Scientist: The target is Stage II sporulation protein E from Chloroflexota.

Its sequence is: MVVVEVAVAKASKYAMRESGDSVEVVERPRGGLSIVMVDGQRSGRSAKAISNLAVRKAISLLAEGVRDGAVARAAHDYLRTERGGQVSAELTLISIDLETKTIVVTRNSQCPVLVAETPAPAAPAYTWRALDAPAEVVGVHNRARPVIAEWPLTPAQTLVAFTDGVLHAGERRGRTLDVRAVLEQQAARLAGPAQELADALLAEALAADDGRPGDDTTVVVVRVADRPDLEGPEVRRMAVTFPIGYL

The starting minibinder is: GLSRQTFSGRDDDPDEAWRRGQRLARKIKRVIEDFSYDSGQAIDLTLVIEYRAATGEISVDVTSNLSSDELRDLLLGSDDLQDFFDFFRLEAS

This is the structural model for those sequences.
């Protein structure tokens, strides 16, 4: 049985009681899972309101079976309409599609999605590939074309997505975090719980800012694994853990 | 100290049951987020949605570092969750 593990690790901007980043998970109508991460402009509660507009629209449409690119465009149109084109958000959408047997990543964000690939037989080390083509933010321009990558669903894949708080960690101290290098150092965690990898990357981002993150900081880890030890479709289960209100 | 509260319902349509479970879980998360913001309290929240085809039972388990009474009172007292009680029951502790 193919199992999708989703882990979220978050920290608010220093001295803020709430992160403005939003992450939501929904099952696709014909099987599979979608994860939507939105980084709203501004900070605190105002940013959360912005990110919630986009993420909730995206989730509603994904639940109805709307294709991923159209979901991103609709989230753009909705945010633009609701806020008069005055605020932006960055959106990352990761879909595991069991109907088409594909992984689909849709980005309206400067932040990449990093993908760990199965080791080659002659070279057992994992390699990380970046989905980092530039994409416009949602909510401001007349249109916001998403950047879409799609490839076959196979087991033993790990995807790491993050918001600007990770991307820019350490910049105010003259040493921007090398996210890829951090993930390469964490290769042993590719066999363990996805939450341990998410927590490790968040910890490195926070350390780069001396525990004083300059932006809301979010890490999402999505792992696809084959679990032949689990029973068939008789029991359907999803478990998600959120740290809420942590400074 | 972790505490747990369980919502349960029944539906022989697994896709409809699952959609209802997901909607409830998302709303619970938002209720807990708002409570954390208003109280200043940090909360570890685990949500587990489970559907059993053999019984048609759908459950949403809510686990947190809130006390059992505090979590239960919050969930039962939330106006945002009232519409879900037509389908879900919060199980006795």
């Amino acid at each position: 049985m193919v199992v999708v593990e989703v882990a979220v690790a978050k920290a608010s901007k220093y001295a803020m009681r709430e992160s403005g980043d939003s992450v939501e998970v929904v099952e696709r109508p014909r099987g599979g899972l979608s994860i939507v991460m939105v980084d709203g402009q501004r900070s605190g509660r105002s940013a959360k309101a912005i990110s919630n507009l986009a993420v909730r629209k995206a989730i509603s449409l994904l639940a109805e079976g709307v294709r991923d690119g159209a979901v991103a465009r609709a989230a753009h149109d909705y945010l633009r309409t609701e806020r008069g084109g005055q605020v932006s958000a960055e959106l990352t959408l990761i879909s595991i599609d069991l109907e088409t047997k594909t992984i689909v990543v849709t980005r309206n964000s400067q932040c990449p999605v990093l993908v760990a690939e199965t080791p080659a037989p002659a070279a057992p080390a994992y390699t990380w590939r970046a989905l980092d083509a530039p994409a416009e933010v949602v909510g401001v321009h007349n249109r916001a074309r998403p950047v879409i990558a799609e490839w076959p669903l196979t087991p033993a894949q790990t995807l790491v997505a993050f918001t600007d708080g990770v991307l820019h960690a350490g910049e105010r101290r003259g040493r921007t975090l090398d996210v890829r290098a951090v993930l390469e150092q964490q290769a042993a965690r590719l066999a363990g719980p996805a939450q341990e990898l998410a927590d490790a990357l968040l910890a490195e981002a926070l350390a780069a800012d001396d525990g004083r993150p300059g932006d809301d900081t979010t890490v999402v880890v999505v792992r696809v694994a084959d679990r032949p030890d689990l029973e068939g479709p008789e029991v359907r289960r999803m478990a998600v853990t959120f740290p809420i209100g942590y400074l | 100290g972790l505490s747990r509260q369980t919502f349960s319902g029944r539906d022989d349509d697994p896709d409809e049951a699952w959609r209802r479970g997901q909607r409830l879980a998302r709303k619970i998360k938002r209720v807990i987020e708002d409570f954390s913001y208003d109280s200043g309290q940090a909360i570890d929240l685990t949500l587990v949605i489970e559907y059993r085809a053999a019984t048609g039972e759908i459950s949403v388990d809510v686990t947190s570092n809130l006390s059992s009474d505090e979590l239960r009172d919050l969930l039962l007292g939330s106006d945002d969750l009232q519409d879900f009680f037509d389908f879900f029951r919060l199980e006795a502790s």

Every structure and outcome here is a computed prediction, with no measurement to confirm it.

What happens with R30H, in the binder's first helix?

Colleague: It is predicted to improve binding. Binder Arg30 lies against target Arg56, putting like charges together. His30 still touches Arg56 and adds a hydrogen bond to target Glu24, while binder Glu33 and Asp34 form salt bridges with Arg56. Relief of repulsion probably helps. This candidate becomes the template, the design that further swaps build on.

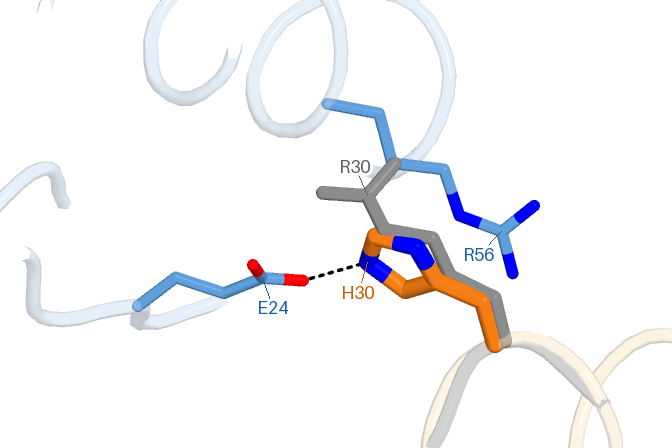
R30H with target Glu24 and Arg56, the old binder overlaid on the new pose (old side chain gray, new orange, target residues blue). In every panel, a dashed line is a polar contact in that particular model; the text goes by what most predictions agree on, which may be fewer bonds.

Scientist: What about P14A, near the start of that helix?

Colleague: That swap is predicted to be deleterious. Proline and alanine both only graze target Arg236, so the local contacts explain little. Farther along, binder Glu33 and Asp34 lose their salt bridges to target Arg56. The template stays.

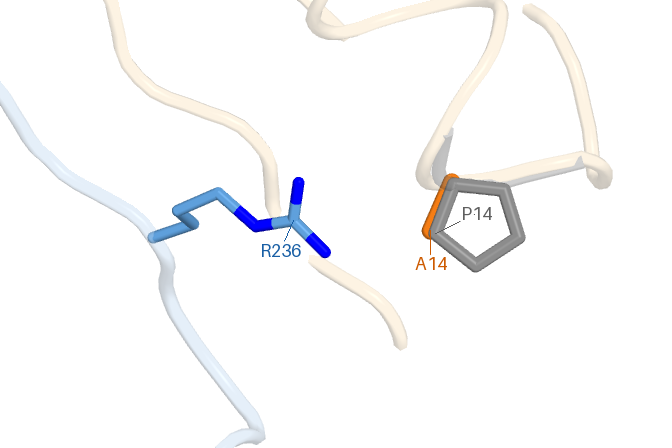
P14A with target Arg236, the old binder overlaid on the new pose.

Scientist: Suppose we combine D15E and H30Q in the first helix with V48Y in the second strand?

Colleague: This candidate is far less likely to bind, by the model. In the template, binder Asp15 pairs with target Arg236, His30 hydrogen-bonds to target Glu24, and Val48 rests on target Arg237 and Ala239. The variant cannot be placed reliably, and no single swap can be blamed. None is kept.

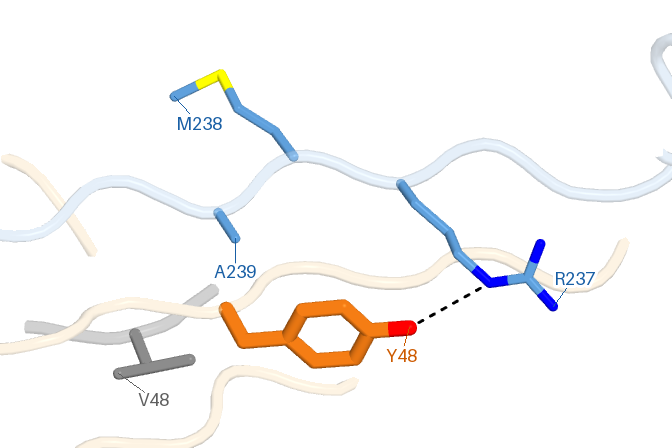
V48Y with target Arg237, Met238 and Ala239.

Scientist: And E33P, in the first helix?

Colleague: It is expected to reduce affinity sharply. Binder Glu33 touches target Ile244 and forms a salt bridge with Arg56, whereas the proline variant has no dependable binding mode. Proline lacks both the charge and a backbone amide hydrogen, so it may also disrupt the helix. Glu33 stays.

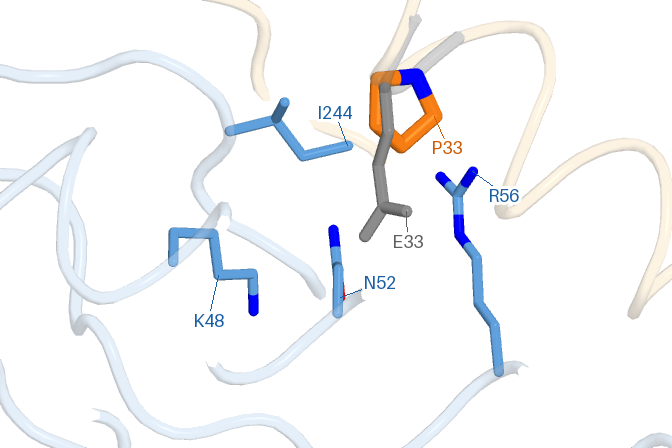
E33P overlaid on the earlier pose, with target Lys48, Asn52, Arg56 and Ile244.

Scientist: How do P14A, Q22V and F85E fare together?

Colleague: They are predicted to improve binding greatly, giving a new template. In the first helix, binder Gln22 hydrogen-bonds to the backbone of target Glu27; Val22 instead nestles against target Val26 and Glu27, which may suit a small nonpolar group. Binder Trp18 also gains contacts with target Gly31 and Gly32. Ala14 still only brushes the target, and Glu85, in the binder's third helix, makes no lasting contact. P14A alone is unfavorable, but the credit here cannot be divided among the swaps.

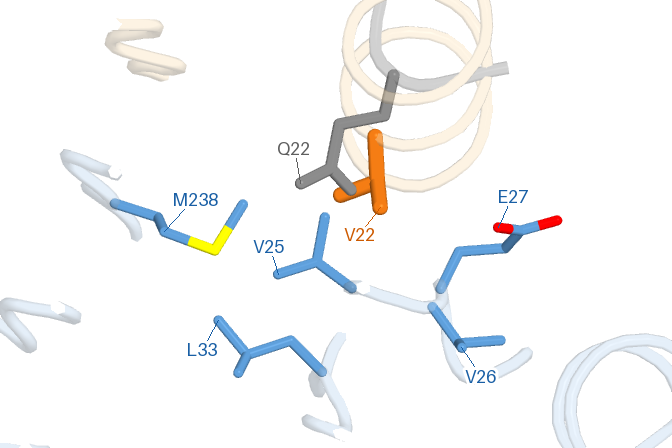
Q22V with target Val25, Val26, Glu27, Leu33 and Met238.

Scientist: What does E70L do in the second helix?

Colleague: It is expected to enhance affinity, and it joins the template. Neither glutamate nor leucine there steadily touches the target, though binder Ala54 now meets target Pro233. Leucine favors helices and might stabilize the binder, but the contacts offer no direct explanation.

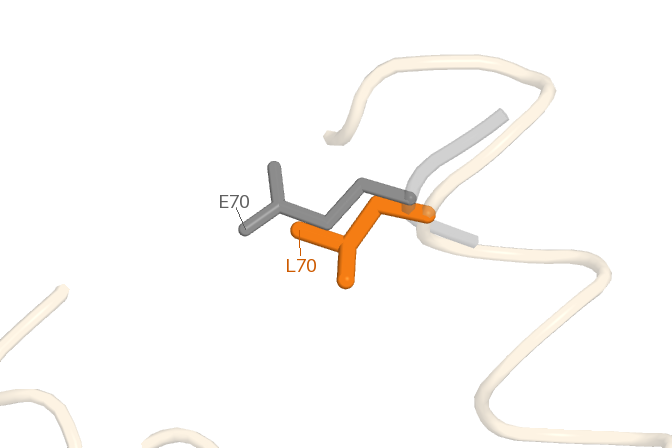
E70L, with no target residue near enough to draw.

Scientist: And I49V, in the second strand?

Colleague: That is predicted to be strongly deleterious, so the template is unchanged. Both residues pair backbone to backbone with target Met238, and valine also packs against it. Elsewhere, binder Trp18 loses target Gly31, and binder Arg26 loses its hydrogen bond to the backbone of target Val25. The first helix may shift, though the size of the drop is hard to explain.

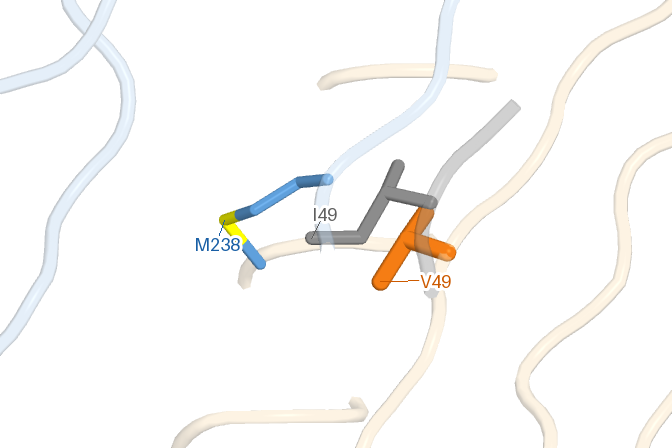
I49V with target Met238.

Scientist: Back in the first helix, what comes of I32R?

Colleague: The model makes this candidate much less likely to bind. Binder Ile32 lies against target Ile244, one hydrophobic side chain on another. With arginine, no trustworthy arrangement of the complex emerges, probably because a long, charged group fits this nonpolar spot poorly. The template keeps Ile32.

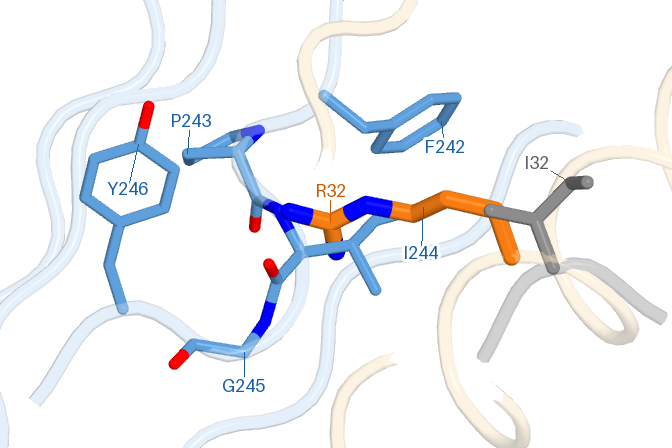
I32R overlaid on the earlier pose, with target Phe242, Pro243, Ile244, Gly245 and Tyr246.

Scientist: What if D15E is paired with L47V, in the second strand?

Colleague: The pair is predicted to impair binding severely. Binder Glu15 retains the salt bridge to target Arg236 but loses the one Asp15 makes with target Arg30. Binder Val47 keeps the backbone pairing with target Val240 but lacks leucine's contact with Phe242, plausibly because it is shorter. Either loss could matter, and neither swap is adopted.

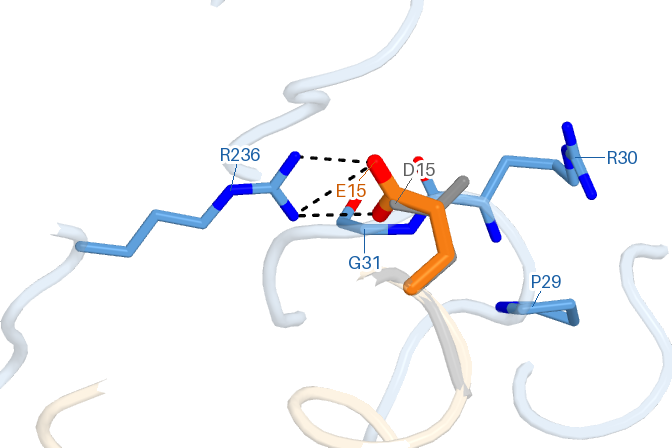
D15E with target Pro29, Arg30, Gly31 and Arg236.

Scientist: How does V48E do, in the same strand?

Colleague: It is expected to reduce affinity. Binder Val48 covers target Arg237 and Ala239, while Glu48 keeps only the alanine contact. Glutamate might look like a natural partner for the arginine, but no salt bridge appears. The swap seems to give up packing, and a good strand-forming residue, for nothing in return. Val48 remains.

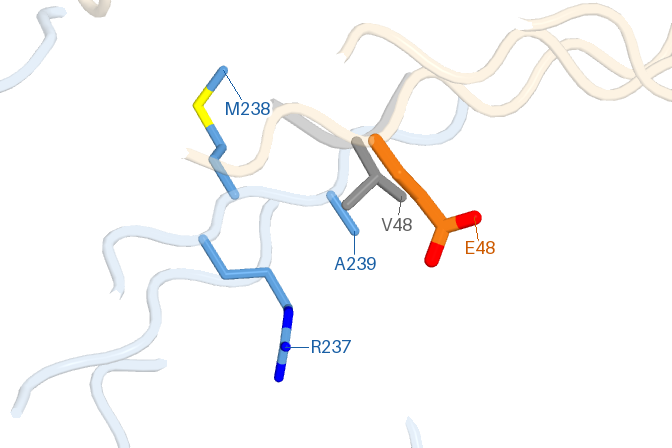
V48E with target Arg237, Met238 and Ala239.

Scientist: And I49V together with A54R, in the loop after that strand?

Colleague: The combination is predicted to be beneficial, and both swaps enter the template. Binder Val49 again adds packing against target Met238 to its backbone bond. Binder Arg54 gives up alanine's contact with target Pro233 and finds no steady partner. Meanwhile, binder Arg26 settles against target Val26, and binder Leu47 against target Val240. Since I49V alone does badly on the same template, A54R appears to make the difference in this pairing. The contacts do not show how, and its effect without Val49 is unknown.

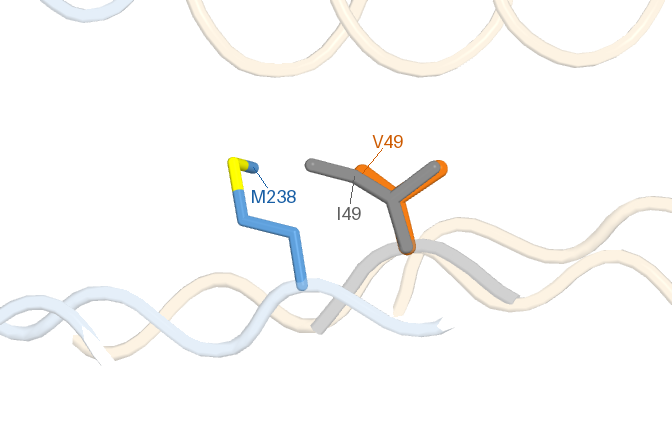
I49V with target Met238.

Scientist: What about A42V, in the loop before the strand?

Colleague: That one is predicted to be neutral, so the template keeps alanine. Binder Ala42 rests on target Tyr246, whereas Val42 only skims target Ile244, Gly245 and Tyr246. Binder Asp44 also loses its hydrogen bond and packing with Tyr246. These losses have little apparent cost, which suggests that the tyrosine is not a main anchor.

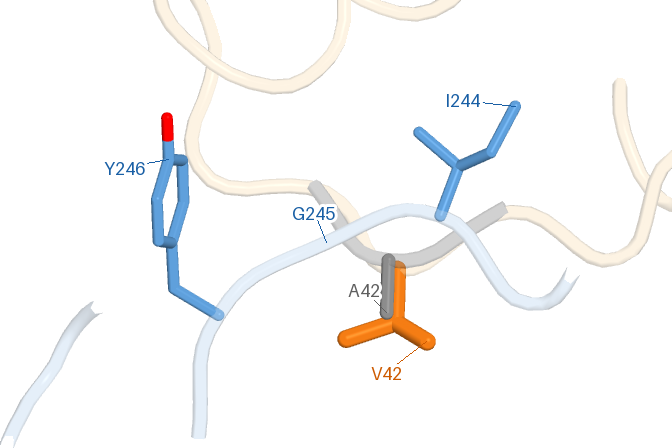
A42V with target Ile244, Gly245 and Tyr246.

Scientist: What is the effect of Y51H, in the second strand?

Colleague: Affinity is expected to fall steeply, and the swap is dropped. Both residues make the same backbone hydrogen bond with target Arg236, so the direct contact does not account for it. However, binder Asp15 stops packing against target Arg30, and binder Trp18 loses target Gly31 and Gly32. The larger tyrosine ring may help hold the start of the first helix against that target loop.

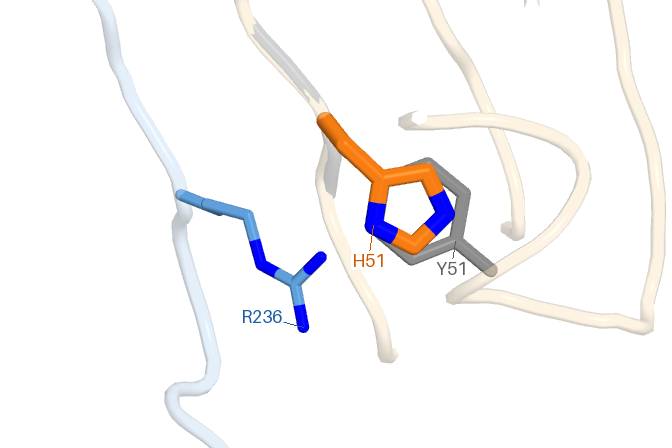
Y51H with target Arg236, the old binder overlaid on the new pose.

Scientist: Suppose the first helix takes V22K?

Colleague: That is predicted to impair binding greatly. Binder Lys22 forms a salt bridge with target Glu27 and reaches target Met238, but it gives up valine's contact with target Val26. Binder Asp15 and Trp18 also lose their packing on the target loop at Arg30 and Gly31. A compact nonpolar side chain seems to seat the helix better than a long one, even one with a complementary charge. Val22 stays.

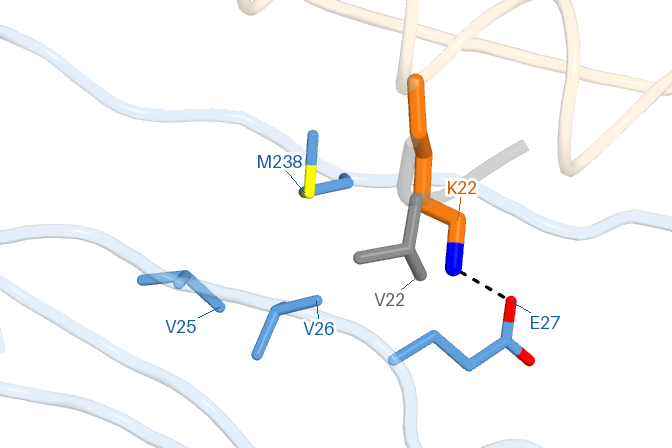
V22K with target Val25, Val26, Glu27 and Met238.

Scientist: And R26A, one turn along?

Colleague: By the model, binding becomes far less likely. Binder Arg26 lies across target Val26 and Ile59 and makes a salt bridge with target Glu27, so it supplies both packing and charge. Alanine merely grazes target Val25, and the same loop contacts of binder Asp15 and Trp18 disappear. Arginine's reach probably helps brace the helix, and the template retains it.

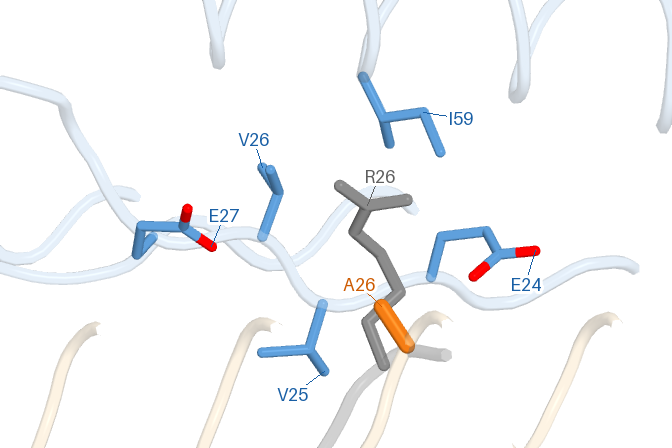
R26A with target Glu24, Val25, Val26, Glu27 and Ile59.

Scientist: How about S36Y, near the end of that helix?

Colleague: It is predicted to be deleterious. Binder Ser36 hardly reaches target Ile244 and Gly245, while tyrosine presses against both, and binder Tyr37 gains a hydrogen bond to target Glu18. Binder Asp44 loses its hold on target Tyr246, but that also happens with the neutral A42V, so the contacts leave the result unexplained. Serine is kept.

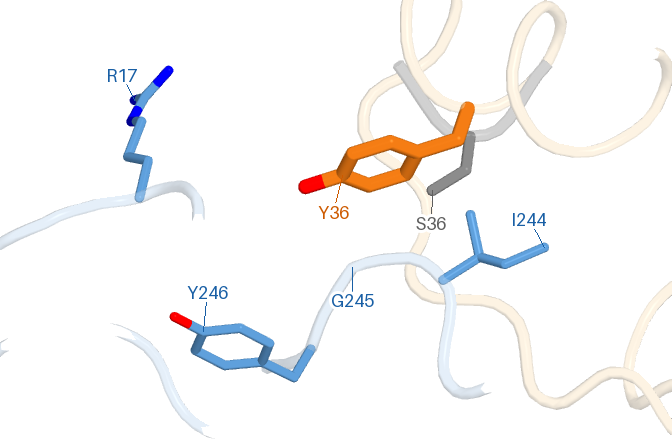
S36Y with target Arg17, Ile244, Gly245 and Tyr246.

Scientist: What does I32K give?

Colleague: It is expected to reduce affinity sharply, leaving the template as it is. Binder Ile32 packs against target Ile244, but Lys32 has no stable contact with the target. Farther off, binder Trp18 loses packing on target Gly31 and Gly32, and binder Val22 moves from target Val26 to Met238. Taken with I32R, this suggests that the position needs a hydrophobic side chain and tolerates a long, positive one poorly.

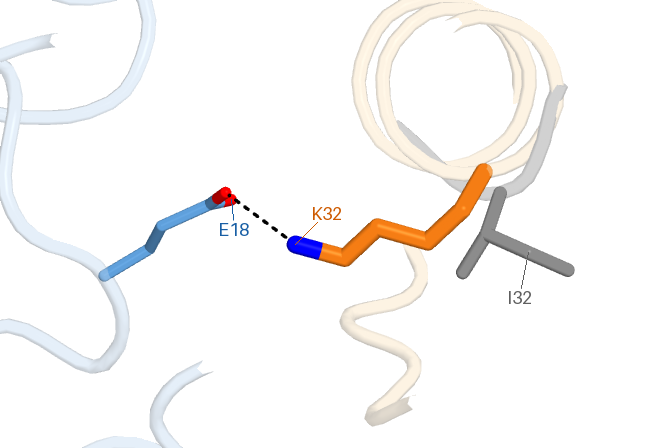
I32K with target Glu18, the old binder overlaid on the new pose.

Scientist: Which design comes out best overall?

Colleague: The template carrying P14A, Q22V, R30H, I49V, A54R, E70L and F85E. It is predicted to bind far better than the starting design, and its interface is modelled with confidence.

Its sequence is: GLSRQTFSGRDDDADEAWRRGVRLARKIKHVIEDFSYDSGQAIDLTLVVEYRARTGEISVDVTSNLSSDLLRDLLLGSDDLQDFEDFFRLEAS

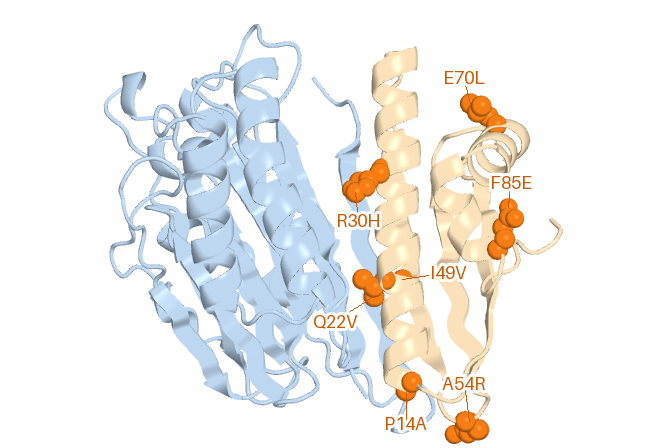
The whole final complex, with the target pale blue, the binder pale orange, and side chains that differ from the start as orange spheres.

Scientist: So what does this target want from a binder?

Colleague: The predictions favor a strand and a helix working together. Binder residues 43 to 53 pair through alternating backbone hydrogen bonds with the target from Ile244 back to Glu234. Along that strand, they favor valine at 48 over target Arg237 and Ala239, tyrosine at 51, and possibly leucine at 47 to reach target Phe242. Valine at 49 is favored only in company with binder Arg54.

On the helix, the favored pattern has Asp15 pairing with target Arg236, and Trp18 lying between the target's Gly31 loop and its strand. Position 22 suits a small nonpolar residue against target Val26, and position 26 an arginine that both packs and pairs with target Glu27. Binder Lys29 and His30 engage target Glu24, and a hydrophobic residue at 32 meets target Ile244.

The predictions argue against positive charge at binder positions 22, 30 and 32, proline at 33, glutamate at 48, a bulky ring at 36, and shrinking Arg26 or Tyr51. They also favor keeping binder Trp18 against the target's glycine loop, since several of the largest predicted losses come with that contact slipping, even when the swap adds a salt bridge elsewhere.